Interviewer: What is the target?

Designer: It is a DUF3192 domain-containing protein from Cyanobacteriota, and the sequence shown may be only one domain of it. The binder is a 93-residue minibinder. Everything said here about binding comes from how a structure prediction model scores the interface; none of it is measured in a laboratory.

Interviewer: Here are the two starting sequences.

Target: MVAGGSVLALAALLISPNINPDQAQEAEAFTCIRQEQPKSLVSRDQVKKLLDTDLQAPKATVQEFLHAPYCVLSPGKTEAGLPAEREAYPLEFDPQTWLVVLYDGDRYVGYDFRFR

Starting binder: EEEEEEEEEEDENGNRYRVRIIRRGDRIRVIMRRRGPSGIYAKAIYDAESDTLTIRATKRIPIDEGDYFESIMRAIREMKEFLKKILKRLEEQ

Computed backbone of the complex, before any changes:
């Protein structure tokens, strides 16, 4: 006799981890959720270029000059409160500081500097 | 439950800050918005639980003098210094 029915019911309870907006609104989650390029660094010139890039520019355009990020962070929010992807780039001239680039889908929508 | 303080201050460099301090139990969050003489606007959020500071700086007025990058980095340094003063003051209370 196999008691798999009870085990299957317990396994069904594992189906929905909640990812809620409260986590995206907090400044706490600067943990990489996906490692990309461990040696990624951005220079002063690359930061200047990002700061001069218009919002709504395509993500591909931004990544053309920033290249691959160090990592992807948990989702954040724009100033308007909309969900955004976040990609982290340590600064070559201050690697403990990250330039964090925000994307809404395929569009560049902002940036932050994270300090530790 | 949640306590909120709001104040306005000016630093030695003429930057004006609107500071919100939000407390919920032992959790402290400091939100600062500043406008400096250079026309750089910046918003900073410090979360004591994670000990994390994030700063976004933008220009609001065209700046034709000097390096935009240096102006933004200076604004960021000034906000970090001001935050340290706020945190020291809160610690001494």
């Amino acid at each position: 006799m196999v008691a798999g029915g009870s085990v299957l019911a317990l396994a069904a309870l594992l189906i929905s981890p909640n990812i809620n907006p409260d986590q995206a609104q907090e400044a706490e989650a600067f943990t990489c959720i996906r490692q990309e390029q461990p040696k990624s660094l951005v220079s002063r010139d690359q930061v200047k270029k990002l700061l001069d890039t218009d919002l709504q520019a395509p993500k591909a355009t931004v990544q053309e000059f920033l290249h691959a990020p160090y990592c992807v962070l948990s989702p954040g929010k724009t100033e308007a409160g909309l969900p955004a992807e976040r990609e982290a780039y340590p600064l070559e001239f201050d690697p403990q500081t990250w330039l964090v680039v925000l994307y809404d889908g395929d569009r560049y929508v902002g940036y932050d500097f994270r300090f530790r | 439950e949640e306590e909120e303080e709001e104040e306005e201050e000016e630093d030695e460099n003429g930057n004006r800050y609107r500071v919100r301090i939000i407390r919920r139990g032992d959790r402290i969050r400091v939100i600062m918005r500043r406008r400096g003489p250079s026309g750089i606007y910046a918003k900073a959020i410090y979360d004591a639980e994670s000990d994390t500071l994030t700063i976004r700086a933008t220009k609001r007025i065209p700046i034709d003098e000097g390096d935009y990058f240096e102006s933004i980095m200076r604004a960021i340094r000034e906000m970090k210094e001001f935050l340290k003063k706020i945190l020291k003051r809160l610690e001494e209370q």

Interviewer: What does the site look like?

Designer: The target offers a strand, Y111 to F115, alongside a helix carrying R44, V47, K48 and L51. Loops around them supply F30 and F93, plus the acidic D22 and E79. In the starting model, the binder's strand 5 pairs with the target's strand, while its helix 1 lies against the target's helix.

Interviewer: Take I55→A/E70→T first. What do the old residues do?

Designer: I55, in the binder's strand 5, shares backbone hydrogen bonds with the target's F113 and packs against F115. E70, on helix 1, forms a salt bridge with the target's R44. Predicted affinity decreases for this variant. A55 keeps the backbone pairing but loses F115, and T70 has no lasting contact. Lost greasy surface and lost charge pairing probably both matter, but the two changes can't be separated.

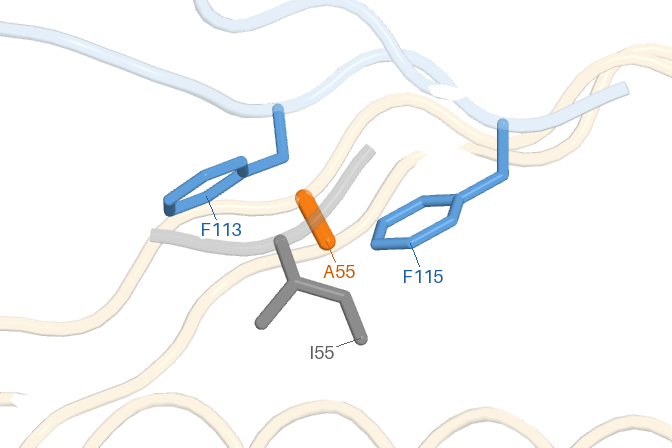
I55→A beside the target's F113 and F115, with the old side chain gray, the new one orange and target residues blue. The close-ups each come from a single predicted structure, whose polar contacts are dashed; the description keeps to bonds found in a majority of the models.

Interviewer: The current lead is still the starting design, then. What about R33→K/T54→L?

Designer: R33, on strand 3, forms a salt bridge with the target's E79, and T54, on strand 5, packs against F30. Predicted affinity stays about level, so the lead stands. K33 only grazes the target's N20, while L54 reaches F30, D112 and R114. A lost charge pair may be offsetting the added contact.

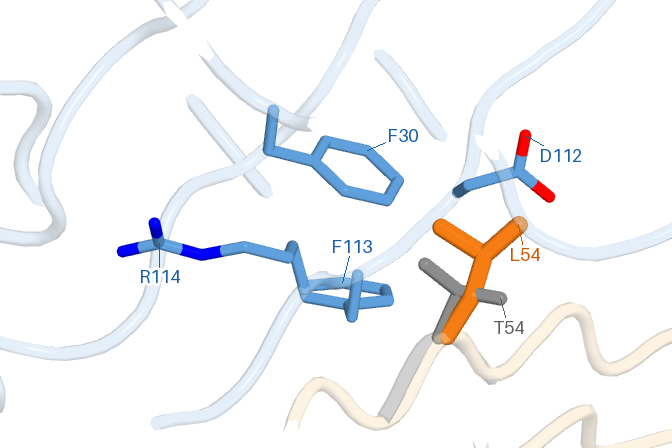
T54→L near the target's F30, D112, F113 and R114, with the old binder laid onto the new pose.

Interviewer: Now the start of helix 1: Y68→K/F69→E.

Designer: F69 packs on four target residues, R44, V47, K48 and L51, while Y68 makes only slight contact with D52. The variant's predicted affinity decreases. The model finds no dependable placement for it, so there are no new contacts to read. Swapping an aromatic ring for a charge at 69 probably costs greasy packing, even with basic residues nearby.

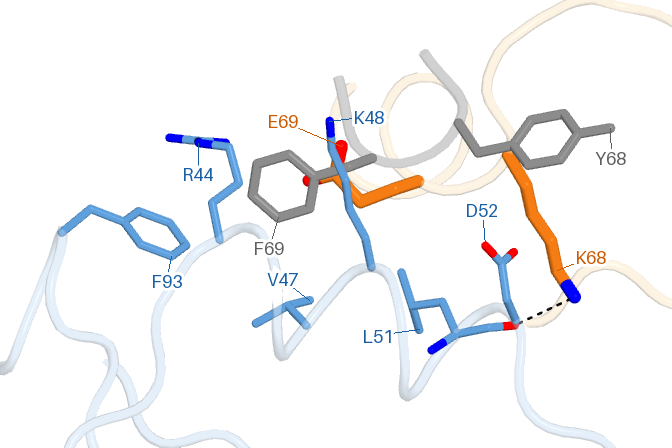
Y68→K and F69→E near the target's R44, V47, K48 and L51.

Interviewer: And L53→H/R56→L, against that same lead?

Designer: Both sit on strand 5. L53 pairs backbones with the target's F115 and packs on it. R56 forms a salt bridge with D112 and hydrogen-bonds to the backbone of Y111. Again, predicted affinity decreases. H53 keeps the backbone pairing but not the packing, and L56 touches its surroundings only lightly. Leucine has no charge to offer D112, a likely part of the loss.

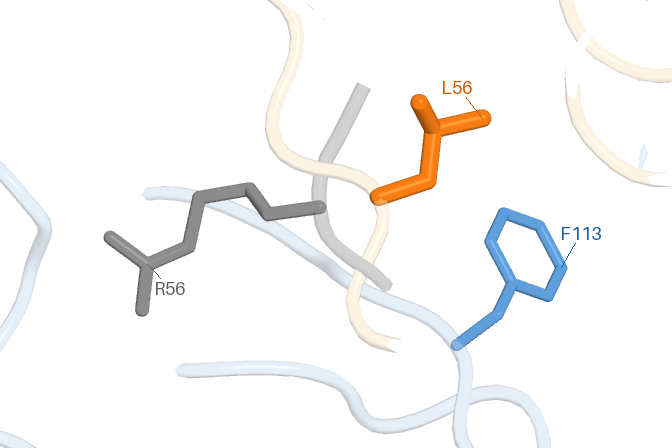
R56→L near the target's F113, with the old binder laid onto the new pose.

Interviewer: What about a gentler swap, K43→N/I55→V?

Designer: K43, on strand 4, is only in glancing contact with the target's E79; I55 has the pairing and packing described earlier. There is little to separate this variant from the lead in predicted affinity, and the lead is kept. V55 retains both the backbone bonds to F113 and the packing on F115. Valine is still greasy and branched, which probably explains the tolerance.

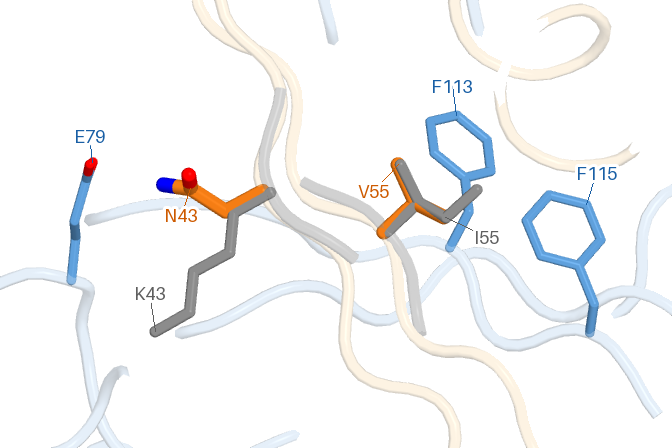
K43→N and I55→V near the target's E79, F113 and F115, with the old binder laid onto the new pose.

Interviewer: Next, R56→M/T58→N.

Designer: R56 has its salt bridge to the target's D112, and T58, in the loop after strand 5, brushes Y111. Predicted affinity decreases sharply. No trustworthy pose emerges, so the contacts can't explain the drop directly. Methionine is uncharged, though, and would leave D112 without its partner.

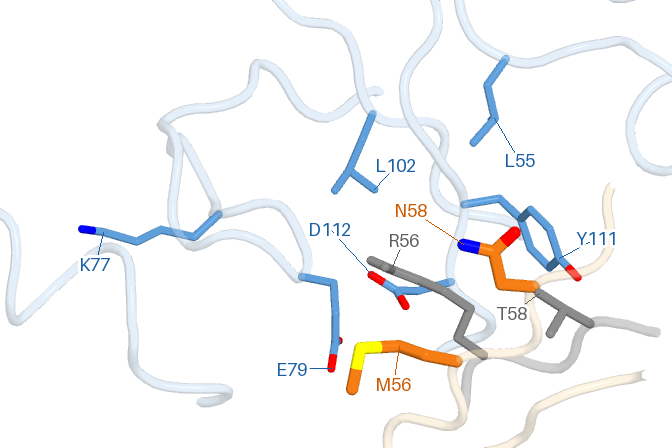
R56→M and T58→N near the target's K77, E79, Y111 and D112, with the variant laid onto the earlier pose.

Interviewer: L53→M/I72→V keeps both positions greasy. What happens?

Designer: L53 pairs with and packs on the target's F115, and I72, on helix 1, packs on L51. Predicted affinity increases, and this variant becomes the current lead. M53 and V72 keep their predecessors' contacts, and the binder's Y68 now packs on L51 too. That extra packing may help, but the contacts don't show which change matters.

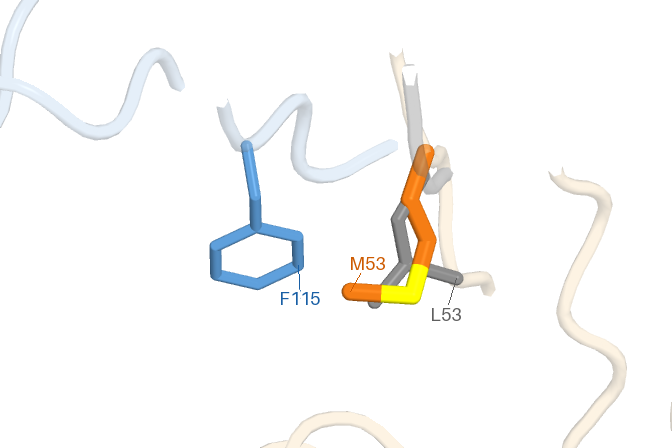
L53→M against the target's F115.

Interviewer: On this new lead, what does R33→K/T54→L do?

Designer: Here R33 lightly touches the target's D22 and E79, while T54 packs on F30 and R114. The pair makes no real difference to predicted affinity, so it isn't carried forward. K33 loses steady contact and L54 adds D112. As before, a gain at 54 may be masked by a loss at 33.

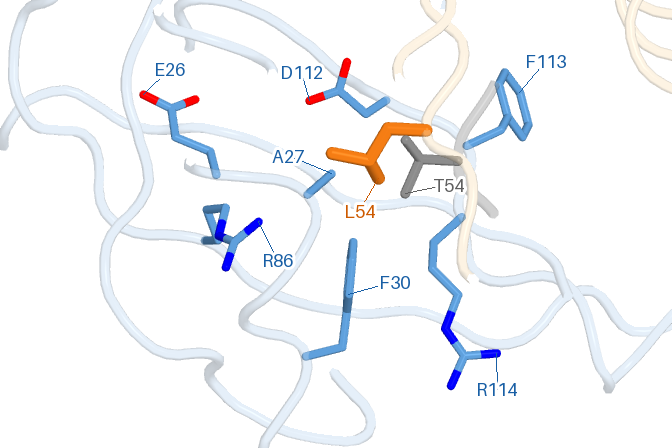
T54→L near the target's F30, D112, F113 and R114.

Interviewer: Then E6→N/R56→Y?

Designer: E6, on strand 1, has no steady target contact; R56 still holds D112 and the backbone of Y111. There is a large decrease in predicted affinity. N6 merely grazes the target's L13, and Y56 packs on D112 without a salt bridge. An aromatic ring can't replace the arginine's positive charge, the likeliest reason.

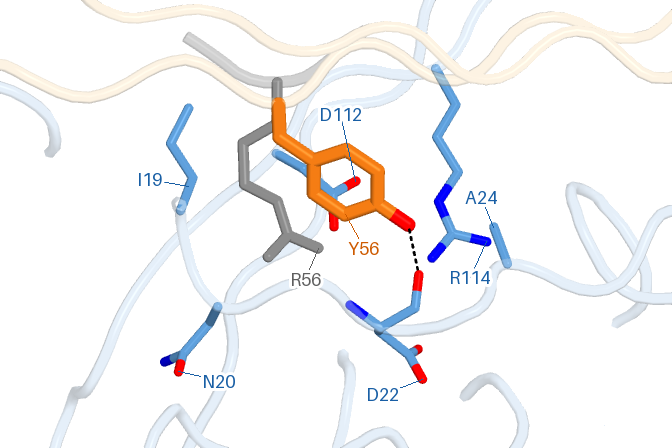
R56→Y near the target's D112 and R114, with the old binder laid onto the new pose.

Interviewer: T52→E/A57→P puts a charge and a proline into strand 5. What is there beforehand?

Designer: T52 packs on the target's F30, and A57 makes a backbone hydrogen bond to Y111. Predicted affinity increases by a large margin, giving a new current lead. E52 forms salt bridges with the target's R114 and R116. P57 gives up the backbone bond but packs on Y111 and F113, and R56 now hydrogen-bonds to the backbone of K77. Opposite charges at 52 are a sensible explanation, though the proline's share is unknown.

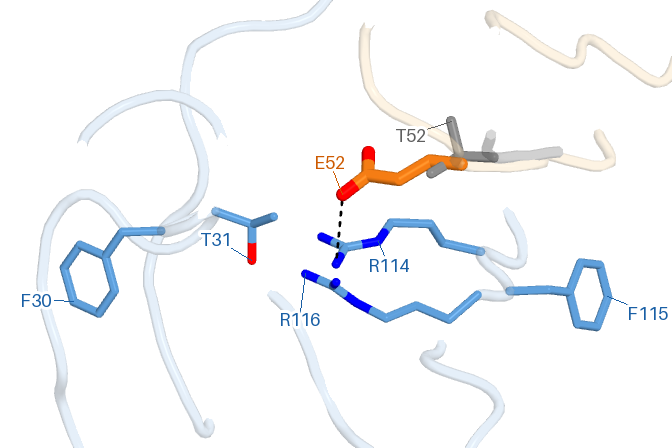
T52→E near the target's F30, R114 and R116.

Interviewer: Another proline: I55→P/V72→I.

Designer: I55 still pairs with the target's F113 and packs on F115, and V72 packs on L51. This one brings a steep decrease in predicted affinity. The model gives no reliable placement. Proline lacks the backbone N–H that strand pairing commonly uses, so position 55 is the probable trouble, but the change at 72 came with it.

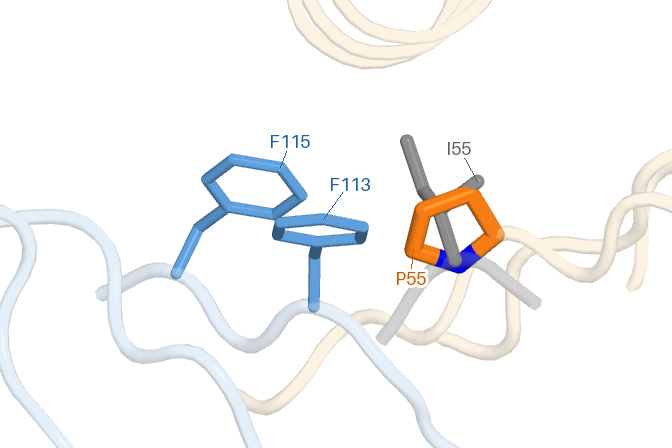
I55→P near the target's F113 and F115, with the variant laid onto the earlier pose.

Interviewer: What if the charge at 52 is reversed, in E52→K/I76→E?

Designer: E52 has its salt bridges to the target's R114 and R116, and I76, on helix 1, packs on F113 and F115. Predicted affinity decreases heavily, again without a usable pose. K52 would set positive against positive, and E76 would put a charge among phenylalanines. Either could hurt.

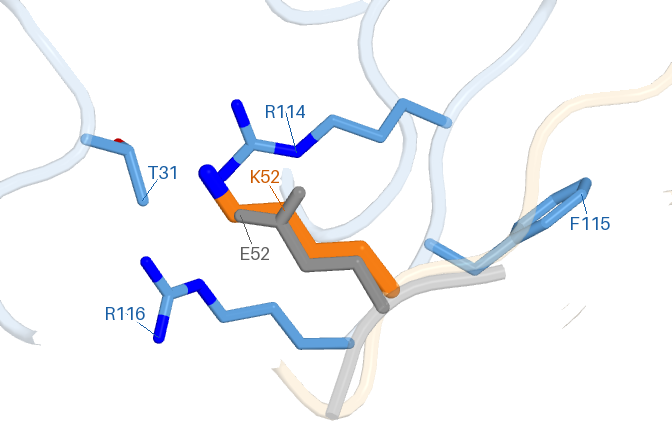
E52→K near the target's R114, F115 and R116, with the variant laid onto the earlier pose.

Interviewer: Y68→G/K80→Y trades one aromatic for another, further along helix 1.

Designer: Y68 packs on the target's L51, and K80 on F115. For this variant, predicted affinity decreases a great deal. G68 touches nothing steadily, while Y80 packs on F115 and R116 and hydrogen-bonds to R116's backbone. Elsewhere M53 loses F115, and E52 exchanges R114 for R86. Glycine has no side chain to cover L51, one probable cost.

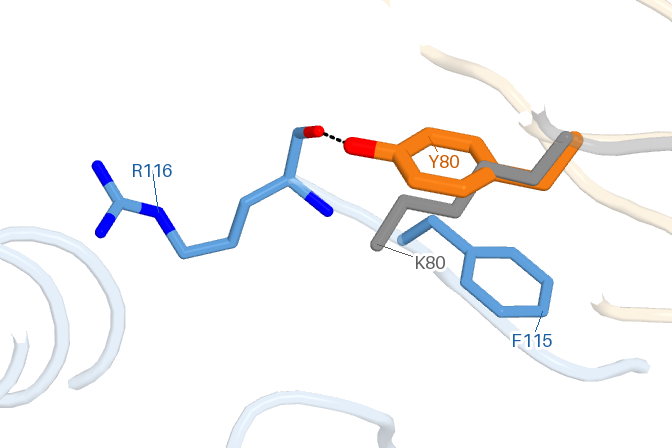
K80→Y near the target's F115 and R116, with the old binder laid onto the new pose.

Interviewer: T54→L returns, this time as S50→T/T54→L.

Designer: S50, in a loop, has no steady target contact, and T54 packs on R114. Predicted affinity increases, and the lead passes to this variant. L54 packs on the target's F30 and D112; T50 only skims A29. Leucine's larger greasy surface suits F30, so it is the likelier contributor, though not a proven one.

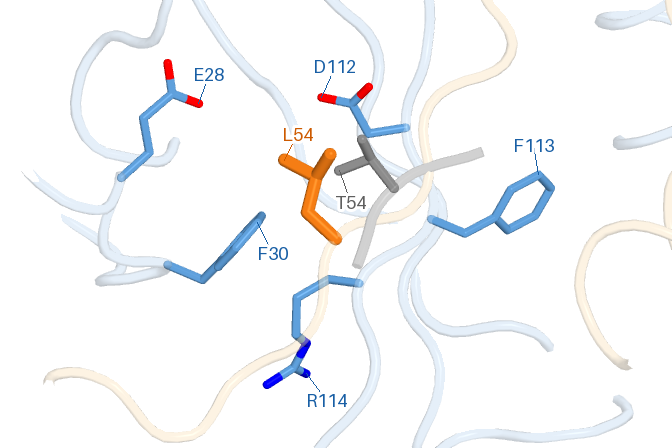
T54→L near the target's F30, D112, F113 and R114.

Interviewer: And R33→K/P37→V on that lead?

Designer: R33 now forms a salt bridge with the target's D22; P37, in a loop, touches nothing on the target. The result is a severe decrease in predicted affinity. K33 finds no steady partner, and V37 stays clear of the target. R56 also loses its salt bridge to E79. Since lysine carries the same charge as arginine, charge alone doesn't explain this.

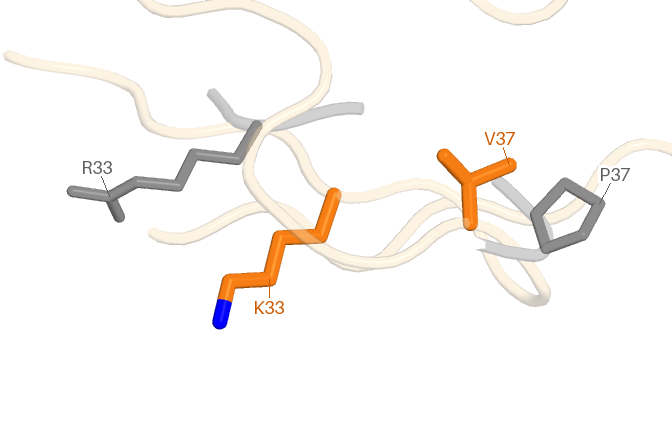
R33→K and P37→V, with the old binder laid onto the new pose and no target residue close enough to draw.

Interviewer: Try R56→Y/F69→W.

Designer: R56 now has salt bridges to both E79 and D112 and a hydrogen bond to K77's backbone. F69 covers the target's R44, V47, K48 and L51. Predicted affinity decreases markedly. Y56 has no steady contact, and W69 keeps R44 and V47 but swaps K48 and L51 for F93. Losing the positive charge beside two acids is a likely cause.

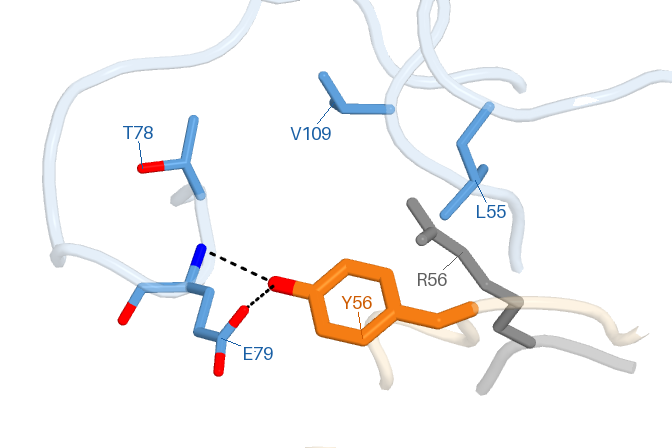
R56→Y near the target's L55, T78, E79 and V109, with the old binder laid onto the new pose.

Interviewer: What about R20→H/I31→W, on strands 2 and 3?

Designer: R20 lightly touches the target's N20 and D22, and I31 packs on D22. Predicted affinity decreases. Neither new residue holds a steady contact, and R33 loses its salt bridge to D22. Tryptophan's bulk may not fit there, but the shifted pose leaves that uncertain.

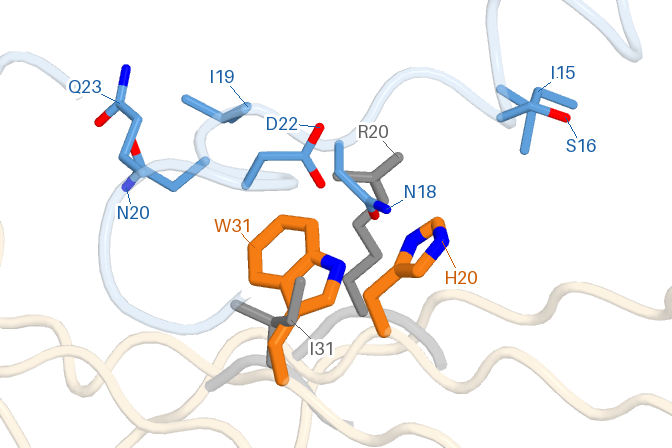
R20→H and I31→W near the target's I19, N20, D22 and Q23.

Interviewer: R33→F/K43→R removes one charge and keeps another.

Designer: R33 pairs with the target's D22, and K43 with E79. The variant falls behind the lead, as predicted affinity decreases. R43 keeps its salt bridge, but F33 has no steady contact, and I31 loses D22. An uncharged ring can't pair with D22, which probably accounts for some of the loss.

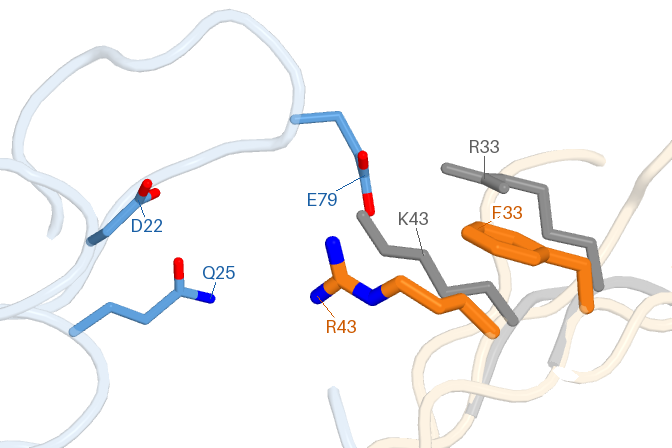
R33→F and K43→R near the target's D22, Q25 and E79.

Interviewer: And E2→Q/E4→Q, near the binder's start?

Designer: Both glutamates only brush the target's Q23. Predicted affinity is essentially unchanged, so the lead remains. Q2 gains a hydrogen bond to Q23, and Q4 lightly meets N20. This edge probably contributes little either way.

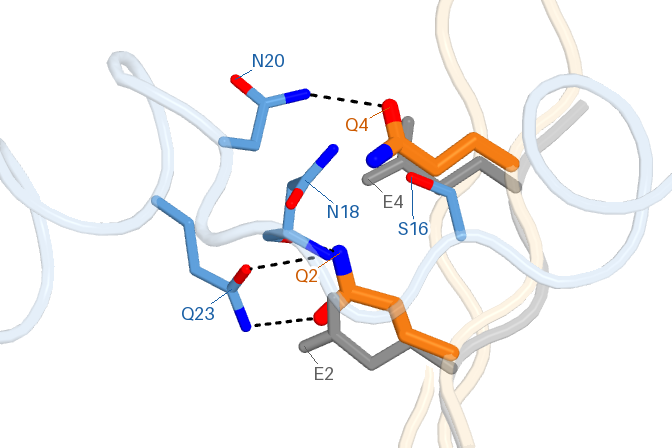
E2→Q and E4→Q near the target's S16, N18, N20 and Q23.

Interviewer: Which design is the overall best?

Designer: The one carrying L53→M, I72→V, T52→E, A57→P, S50→T and T54→L. Its predicted affinity is far above the starting design's.

Final binder: EEEEEEEEEEDENGNRYRVRIIRRGDRIRVIMRRRGPSGIYAKAIYDAETDEMLIRPTKRIPIDEGDYFESVMRAIREMKEFLKKILKRLEEQ

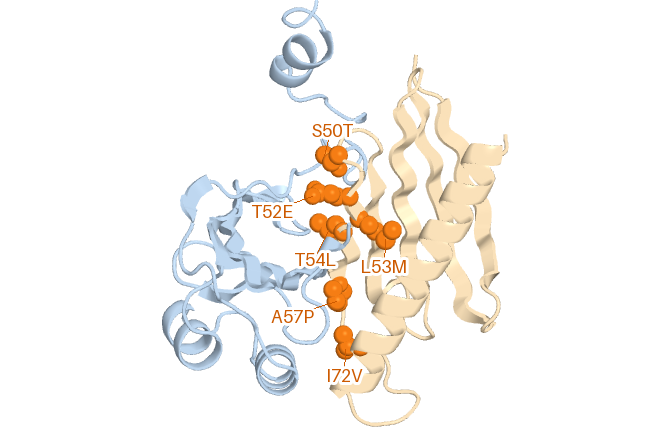
The whole final complex, with the target pale blue, the binder pale orange and the changed side chains as orange spheres.

Interviewer: So what does this target want from a binder?

Designer: The predictions favor a strand 5 that pairs with the target's F113 and F115. Position 55 wants a greasy residue that suits a strand: valine is tolerated, while the variants with alanine or proline lose ground. Methionine serves at 53. Position 56 favors arginine, facing E79 and D112; every variant with leucine, methionine or tyrosine there does worse, though always alongside another change. Glutamate suits 52, near R114, and leucine at 54 covers F30, with its benefit appearing only alongside S50→T.

On helix 1, the predictions favor aromatics at 68 and 69 and greasy residues at 72 and 76, against L51, F113 and F115. Phenylalanine looks safest at 69, since the variants with glutamate or tryptophan both fall. Arginine at 33 is the cautious choice for D22, although lysine is neutral in two of its three variants. What to avoid is a charge buried among the phenylalanines, a positive residue facing R114, or proline at 55. Proline at 57, by contrast, sits within a much improved variant. Because changes come in pairs, most of these preferences are well-supported guesses, not isolated effects.